Designing a nanobody against a VOC family protein

A tryptophan lies on a strand near the N-terminus of the target, a VOC family protein from Actinomycetota, and offers its broad indole ring to a binder. The binder here is a 122-residue nanobody.

Target sequence: MTQTATPNPVTWFEIHSADPDRTKAFYGSVFGWTFDDSMPGYSMIDLGDGAPIGGGIAHNDNQYPNDAVFLVQVPDVAAALAAVTEHGGSVVAEQQQTPIGLTFGYAANPDGSVFGVWCPPAE

Starting nanobody: QVQLVETGGGLVQAGGSLRLSCAASGNISSLLNMGWYRQAPGKQRELVAAILLQRVLYYADSVQGRFTISRDNAKNAVYLQMNSLTPEDTAVYFCNAEGLARLGSGEFYDYWGQGTQVTVSS

Numbering runs sequentially along each chain rather than following an antibody scheme, which makes that tryptophan W12. All structures and binding outcomes here are computed, not measured. Every swap is in the nanobody, and each variant is compared with the parent, the best design up to that point.

What happens when R55L puts a leucine into CDR2?

Prediction: The variant scores below the parent and is set aside. The arginine hydrogen-bonds to the backbone of target G48 and A51 and rests against target I53. Leucine keeps the I53 contact, but its side chain cannot donate hydrogen bonds, which probably accounts for the decline.

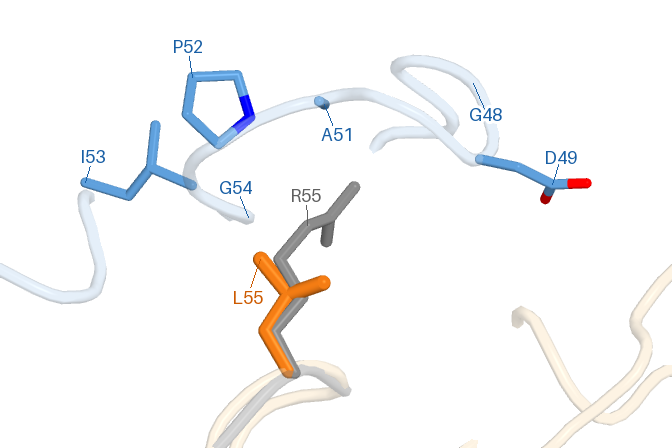
R55L near target G48, A51 and I53, with the old side chain gray, the new one orange and target residues blue. Dashes in these pictures mark polar contacts in a single prediction; the text counts only contacts that most of the models share.

How does R102Q, which removes a charge from CDR3, compare?

Prediction: Predicted binding is essentially unchanged, and the parent stays. The arginine forms a salt bridge with target D61. Glutamine gives that up but still lies against D61 and also touches target G41, suggesting that the charge pairing is dispensable.

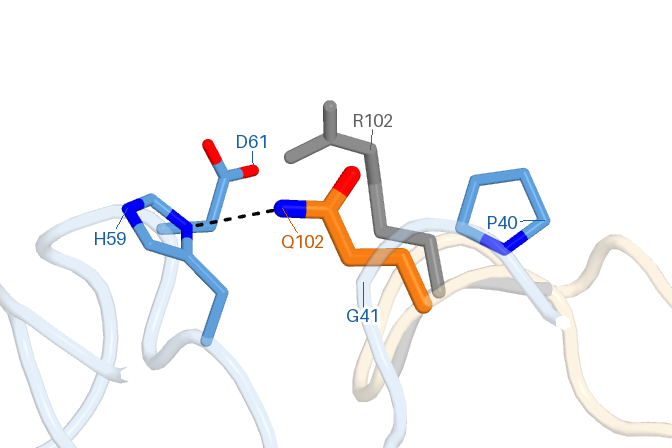
R102Q with target G41, H59 and D61.

What follows from shortening a CDR3 side chain with L100A?

Prediction: The swap is predicted to stabilize the complex and is carried forward. Both leucine and alanine touch target Y42, while binder L103 loses its contact with target A58. The contacts offer no clear reason for the gain, though a methyl group may simply fit more easily beside the tyrosine.

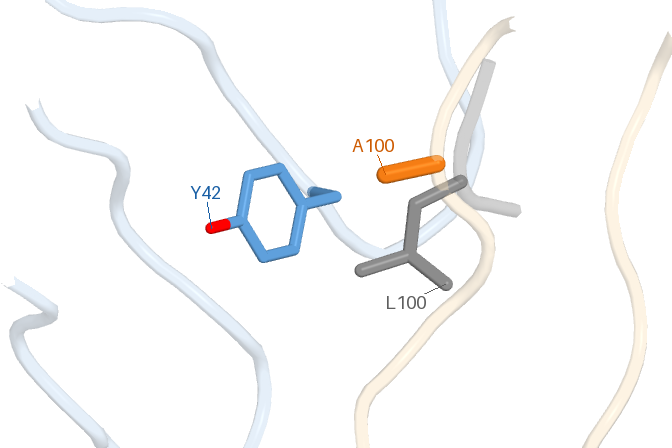
L100A beside target Y42.

What is the effect of N33Y in CDR1 together with A50G in CDR2?

Prediction: The pair scores far below the parent, and the model cannot place the nanobody with confidence. In the parent, N33 lies against target I100, which A50 only grazes. Tyrosine could crowd that loop residue and glycine could loosen the nanobody's strand, but their effects cannot be separated.

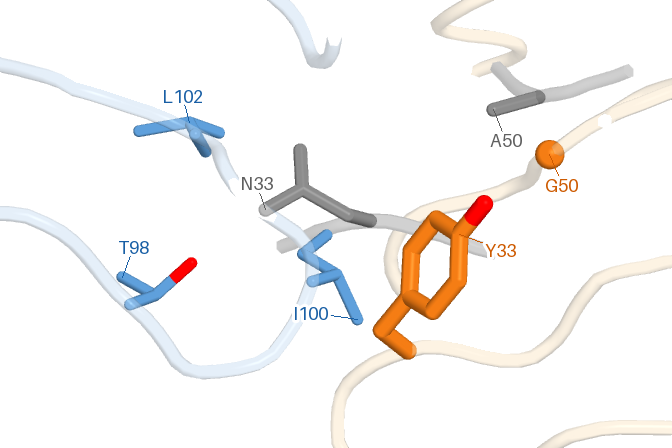
N33Y and A50G near target T98, I100 and L102.

How does CDR2 respond to the paired swaps L53I and V56I?

Prediction: This variant is greatly inferior by the score, with no reliable binding geometry. Binder L53 normally nestles against target W12, L102 and W118, and binder V56 against target T11 and W118. Both swaps preserve hydrophobicity, so shape may be the problem: one moves a branch toward the backbone and the other adds a carbon. Either or both could be responsible.

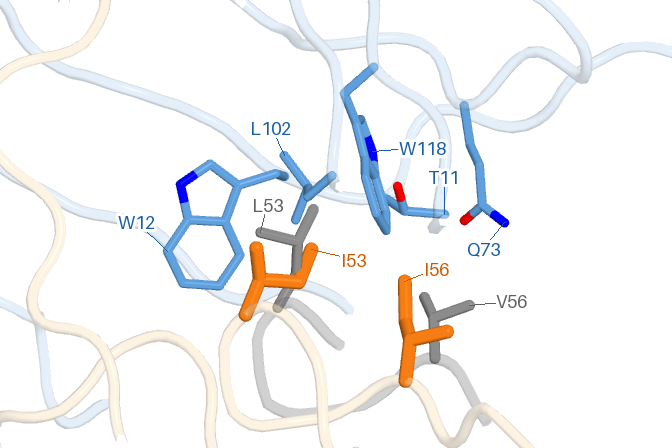
L53I and V56I among target T11, W12, L102 and W118.

What does L103R do in CDR3?

Prediction: Predicted binding is improved, and this variant becomes the parent. Like leucine, arginine lies against target H16, Y64 and Y106, where its long aliphatic stem suits the rings. Its backbone also gains a hydrogen bond to the backbone of target H59, so the benefit may come from how the loop settles.

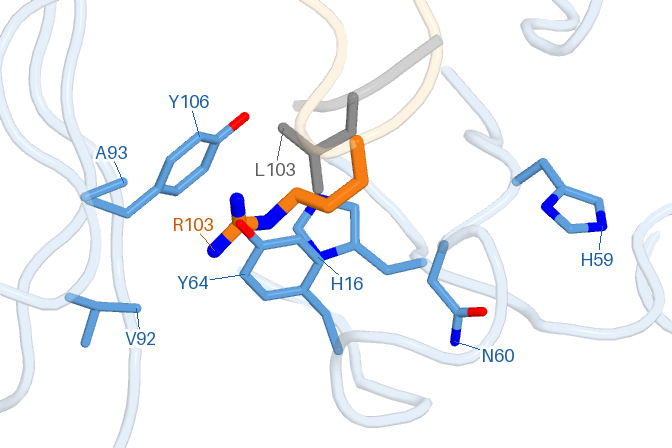
L103R with target H16, H59, Y64 and Y106.

Where does the CDR3 combination of A100F and R103L rank?

Prediction: It scores below the parent and is dropped. Phenylalanine touches target F104 as well as Y42. The restored leucine regains target A58 but lacks the backbone bond to H59. Elsewhere, binder S29 loses its hydrogen bond to target D36, and binder R102 its contact with target G41. Undoing a favorable swap plausibly contributes, but this pair cannot show how much.

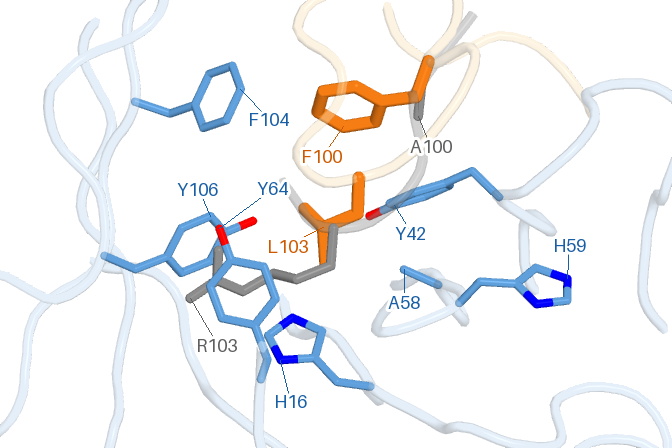
A100F and R103L with target H16, Y42, H59, F104 and Y106.

What happens when L32N makes a CDR1 position polar?

Prediction: The swap is predicted to destabilize the complex, so leucine stays. Leucine touches both W12 and M44 of the target, whereas asparagine reaches only M44. A shorter, polar side chain is probably a poor partner for the indole ring.

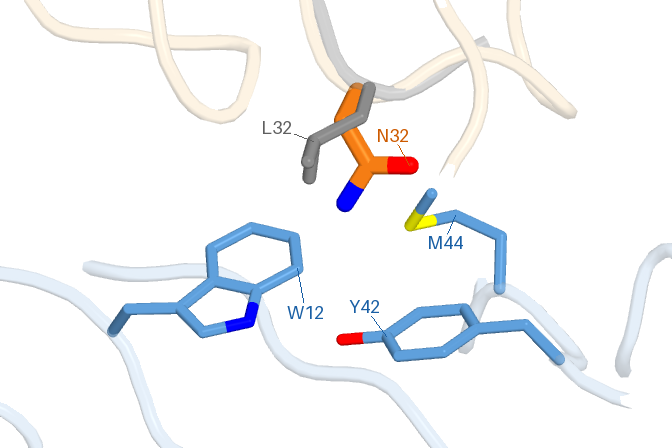
L32N near target W12, Y42 and M44.

How does the flexible side chain introduced by A100M fare in CDR3?

Prediction: Predicted binding is reduced, and alanine is retained. Methionine keeps the contact with target Y42 and extends to target F104. With leucine also ranking behind alanine, the position seems to favor a small side chain over added contact.

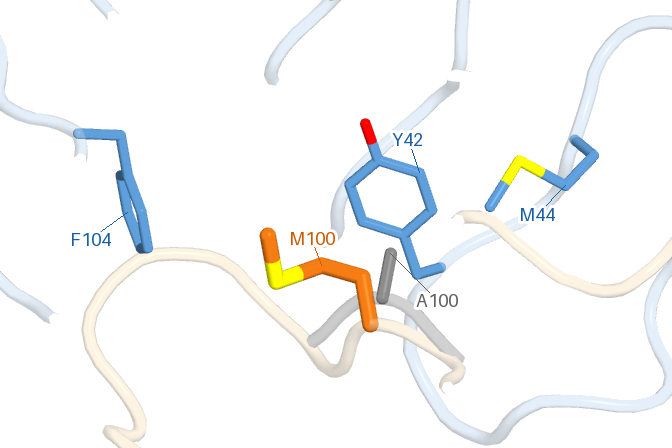
A100M with target Y42, M44 and F104.

What does A100F do on its own?

Prediction: It scores far below the parent. The ring again adds target F104 to the Y42 contact. Binder L52 gains a contact with target L102, binder R102 gains one with target D61, and binder R103 hydrogen-bonds to target H16. These gains do not explain the fall, but it fits a cost for bulk at position 100.

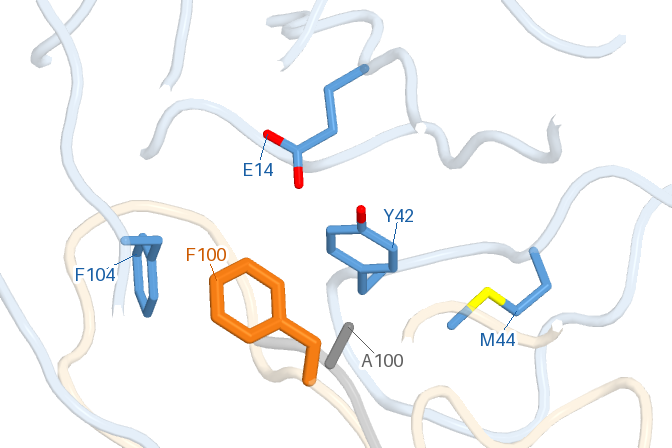
A100F with target Y42, M44 and F104.

What comes of exchanging an aromatic for an aliphatic in CDR3 with F108L?

Prediction: Predicted binding is sharply reduced. The phenylalanine lies against target T98, P99 and F104, while leucine scarcely reaches T98. A flat ring packs well with proline and other aromatics, and hydrophobicity alone appears unable to replace its reach and shape.

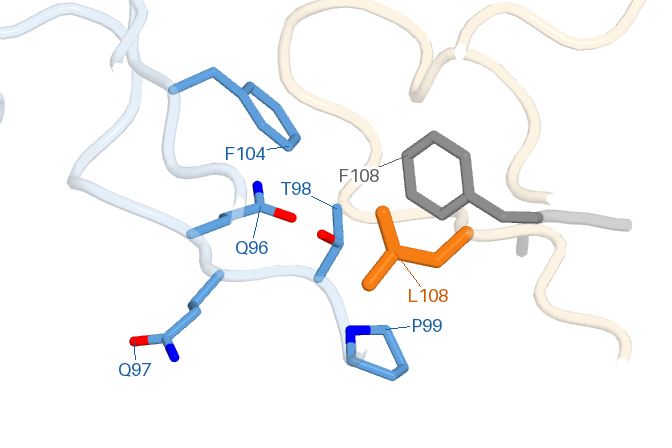
F108L near target T98, P99 and F104.

How does the opposite exchange, L52F in CDR2, compare?

Prediction: The variant is much inferior by the score and has no dependable docked position. The parent's leucine sits among target I100, W118 and P120. These are nonpolar neighbors, so the likely difficulty is that a larger, rigid ring does not fit between them.

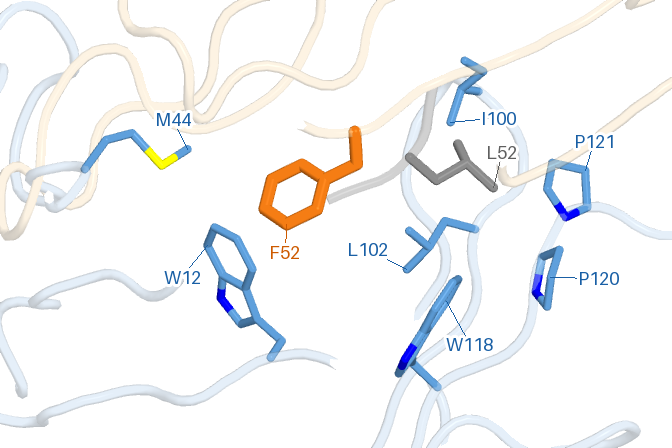
L52F, laid onto the parent's pose, with target I100, W118 and P120.

What if L53G removes a CDR2 side chain altogether?

Prediction: The swap is predicted to destabilize the complex severely, leaving the nanobody's placement uncertain. Glycine has nothing to offer target W12, L102 and W118, which the leucine touches, and it makes the loop more flexible. This single swap shows that position 53 matters by itself, probably because leucine fills that hydrophobic patch.

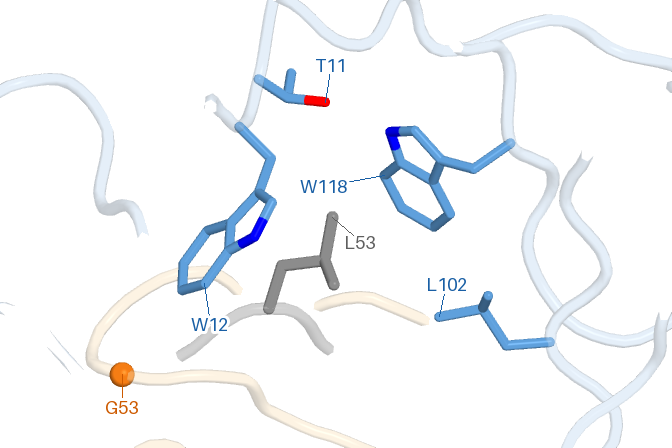
L53G, laid onto the parent's pose, with target W12, L102 and W118.

What results from N27D in CDR1 combined with D110L in CDR3?

Prediction: The variant scores far below the parent, and no convincing complex emerges. Binder N27 hydrogen-bonds to target D36, so an aspartate there would lose the amide donor and could face a like charge. Binder D110 rests on target P99, and leucine changes both its shape and its charge. Neither swap can be singled out.

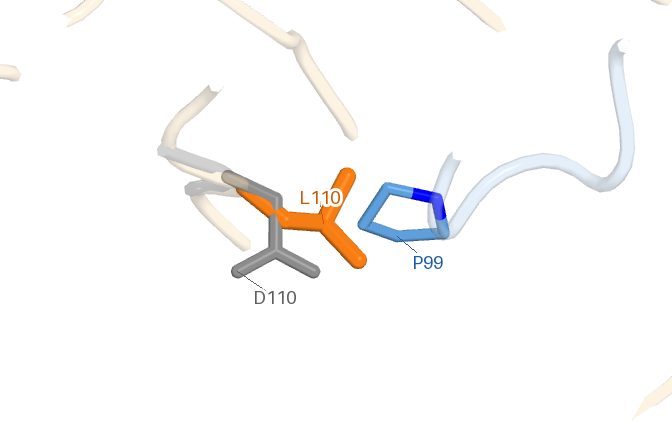
D110L, laid onto the parent's pose, beside target P99.

How do V56N in CDR2 and D110Y in CDR3 perform together?

Prediction: Predicted binding is reduced, and neither swap is kept. Asparagine still touches target W118 but loses valine's contact with target T11, while tyrosine meets target P99 as aspartate does. Framework N73 also loses a hydrogen bond to target D49. Poorer packing at position 56 is a plausible cause, though it is not isolated.

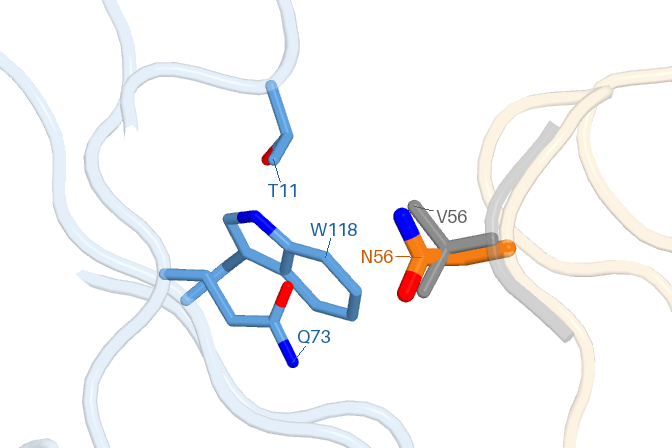
V56N with target T11, Q73 and W118.

What is the effect of trimming a CDR2 side chain with L52A?

Prediction: The variant is far inferior by the score, and the model settles on no trustworthy arrangement. Alanine is probably too short to span target I100, W118 and P120. Since phenylalanine also fares badly, this position seems to need something close to leucine's size.

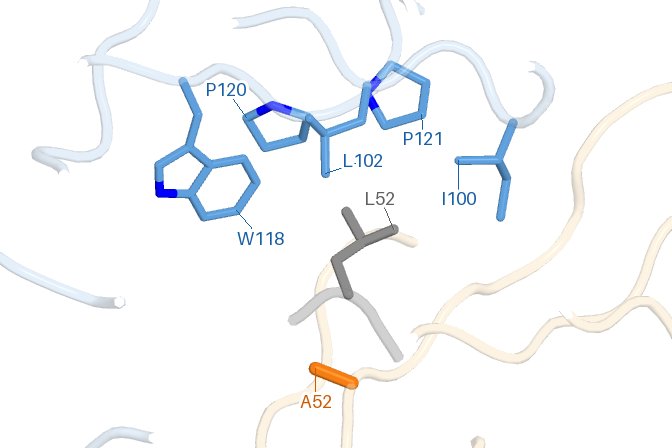
L52A, laid onto the parent's pose, with target I100, W118 and P120.

What happens when S29N in CDR1 accompanies R102S in CDR3?

Prediction: The pair scores above the parent, and both swaps are carried forward. Position 29 loses its hydrogen bond to target D36, with asparagine only brushing target D36, M44 and D46. Serine 102 keeps the contacts with target G41 and H59 and replaces the salt bridge to target D61 with a hydrogen bond. The backbone at binder G104 and S105 now bonds to D61 too. A smaller residue may let the loop close around that aspartate, but neither swap is tested alone.

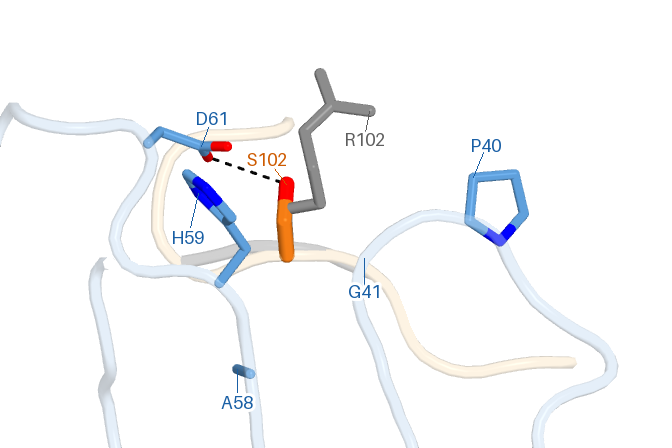
R102S with target G41, H59 and D61.

How does a positive charge in CDR1, from L32R, affect the design?

Prediction: The swap is predicted to destabilize the complex greatly and is not kept. The nanobody shifts, and arginine loses leucine's contact with target W12, only skimming target M44 and T98. Binder Q54 also leaves W12, and binder S102 leaves target G41 and H59. As with asparagine, a polar group seems ill suited to this nonpolar spot.

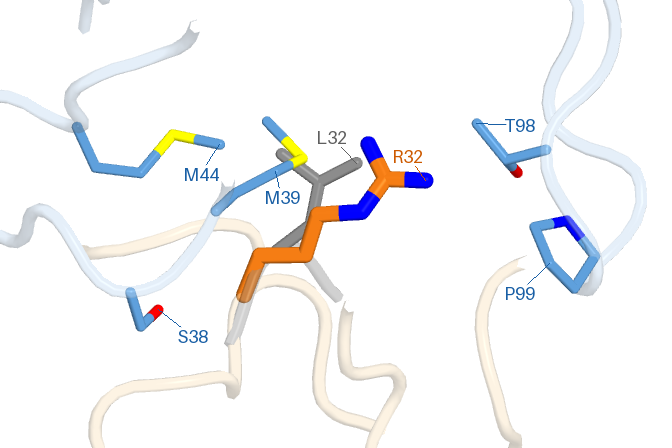
L32R, with the old binder laid onto the new pose, near target M39, M44 and T98.

The best design overall carries S29N, L100A, R102S and L103R. It scores far above the starting nanobody, and its interface is predicted with confidence.

Final nanobody: QVQLVETGGGLVQAGGSLRLSCAASGNINSLLNMGWYRQAPGKQRELVAAILLQRVLYYADSVQGRFTISRDNAKNAVYLQMNSLTPEDTAVYFCNAEGAASRGSGEFYDYWGQGTQVTVSS

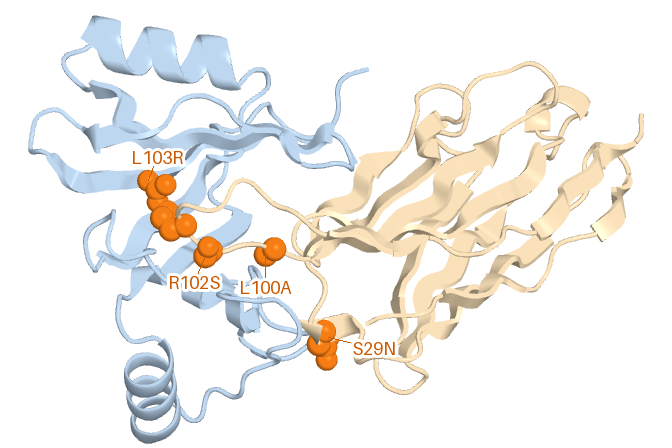
The whole final complex, with the target pale blue, the binder pale orange and side chains that differ from the start as orange spheres.

For this target, the predictions favor closely fitted nonpolar side chains around its W12 and W118. That means leucine at binder position 32 against target W12 and M44, at 52 against target I100, W118 and P120, and at 53 against target W12, L102 and W118. They also favor an aromatic ring at binder 108 against target T98, P99 and F104, and a small residue at binder 100 beside target Y42.

Around these, the preferred design has arginine at binder 55 bonding to the target backbone, and arginine at binder 103 lying along the target's H16, Y64 and Y106. Target D61 is met by serine 102 and the CDR3 backbone, with no apparent need for a salt bridge.

The predictions argue against polar residues at binder 32, a much larger or smaller residue at 52, glycine at 53, leucine at 55 or 108, and bulk at 100, even when it adds contacts. Binder N27, N33, A50, V56 and D110 are changed only in pairs that score lower, so keeping them is the cautious choice, although their individual importance is unresolved.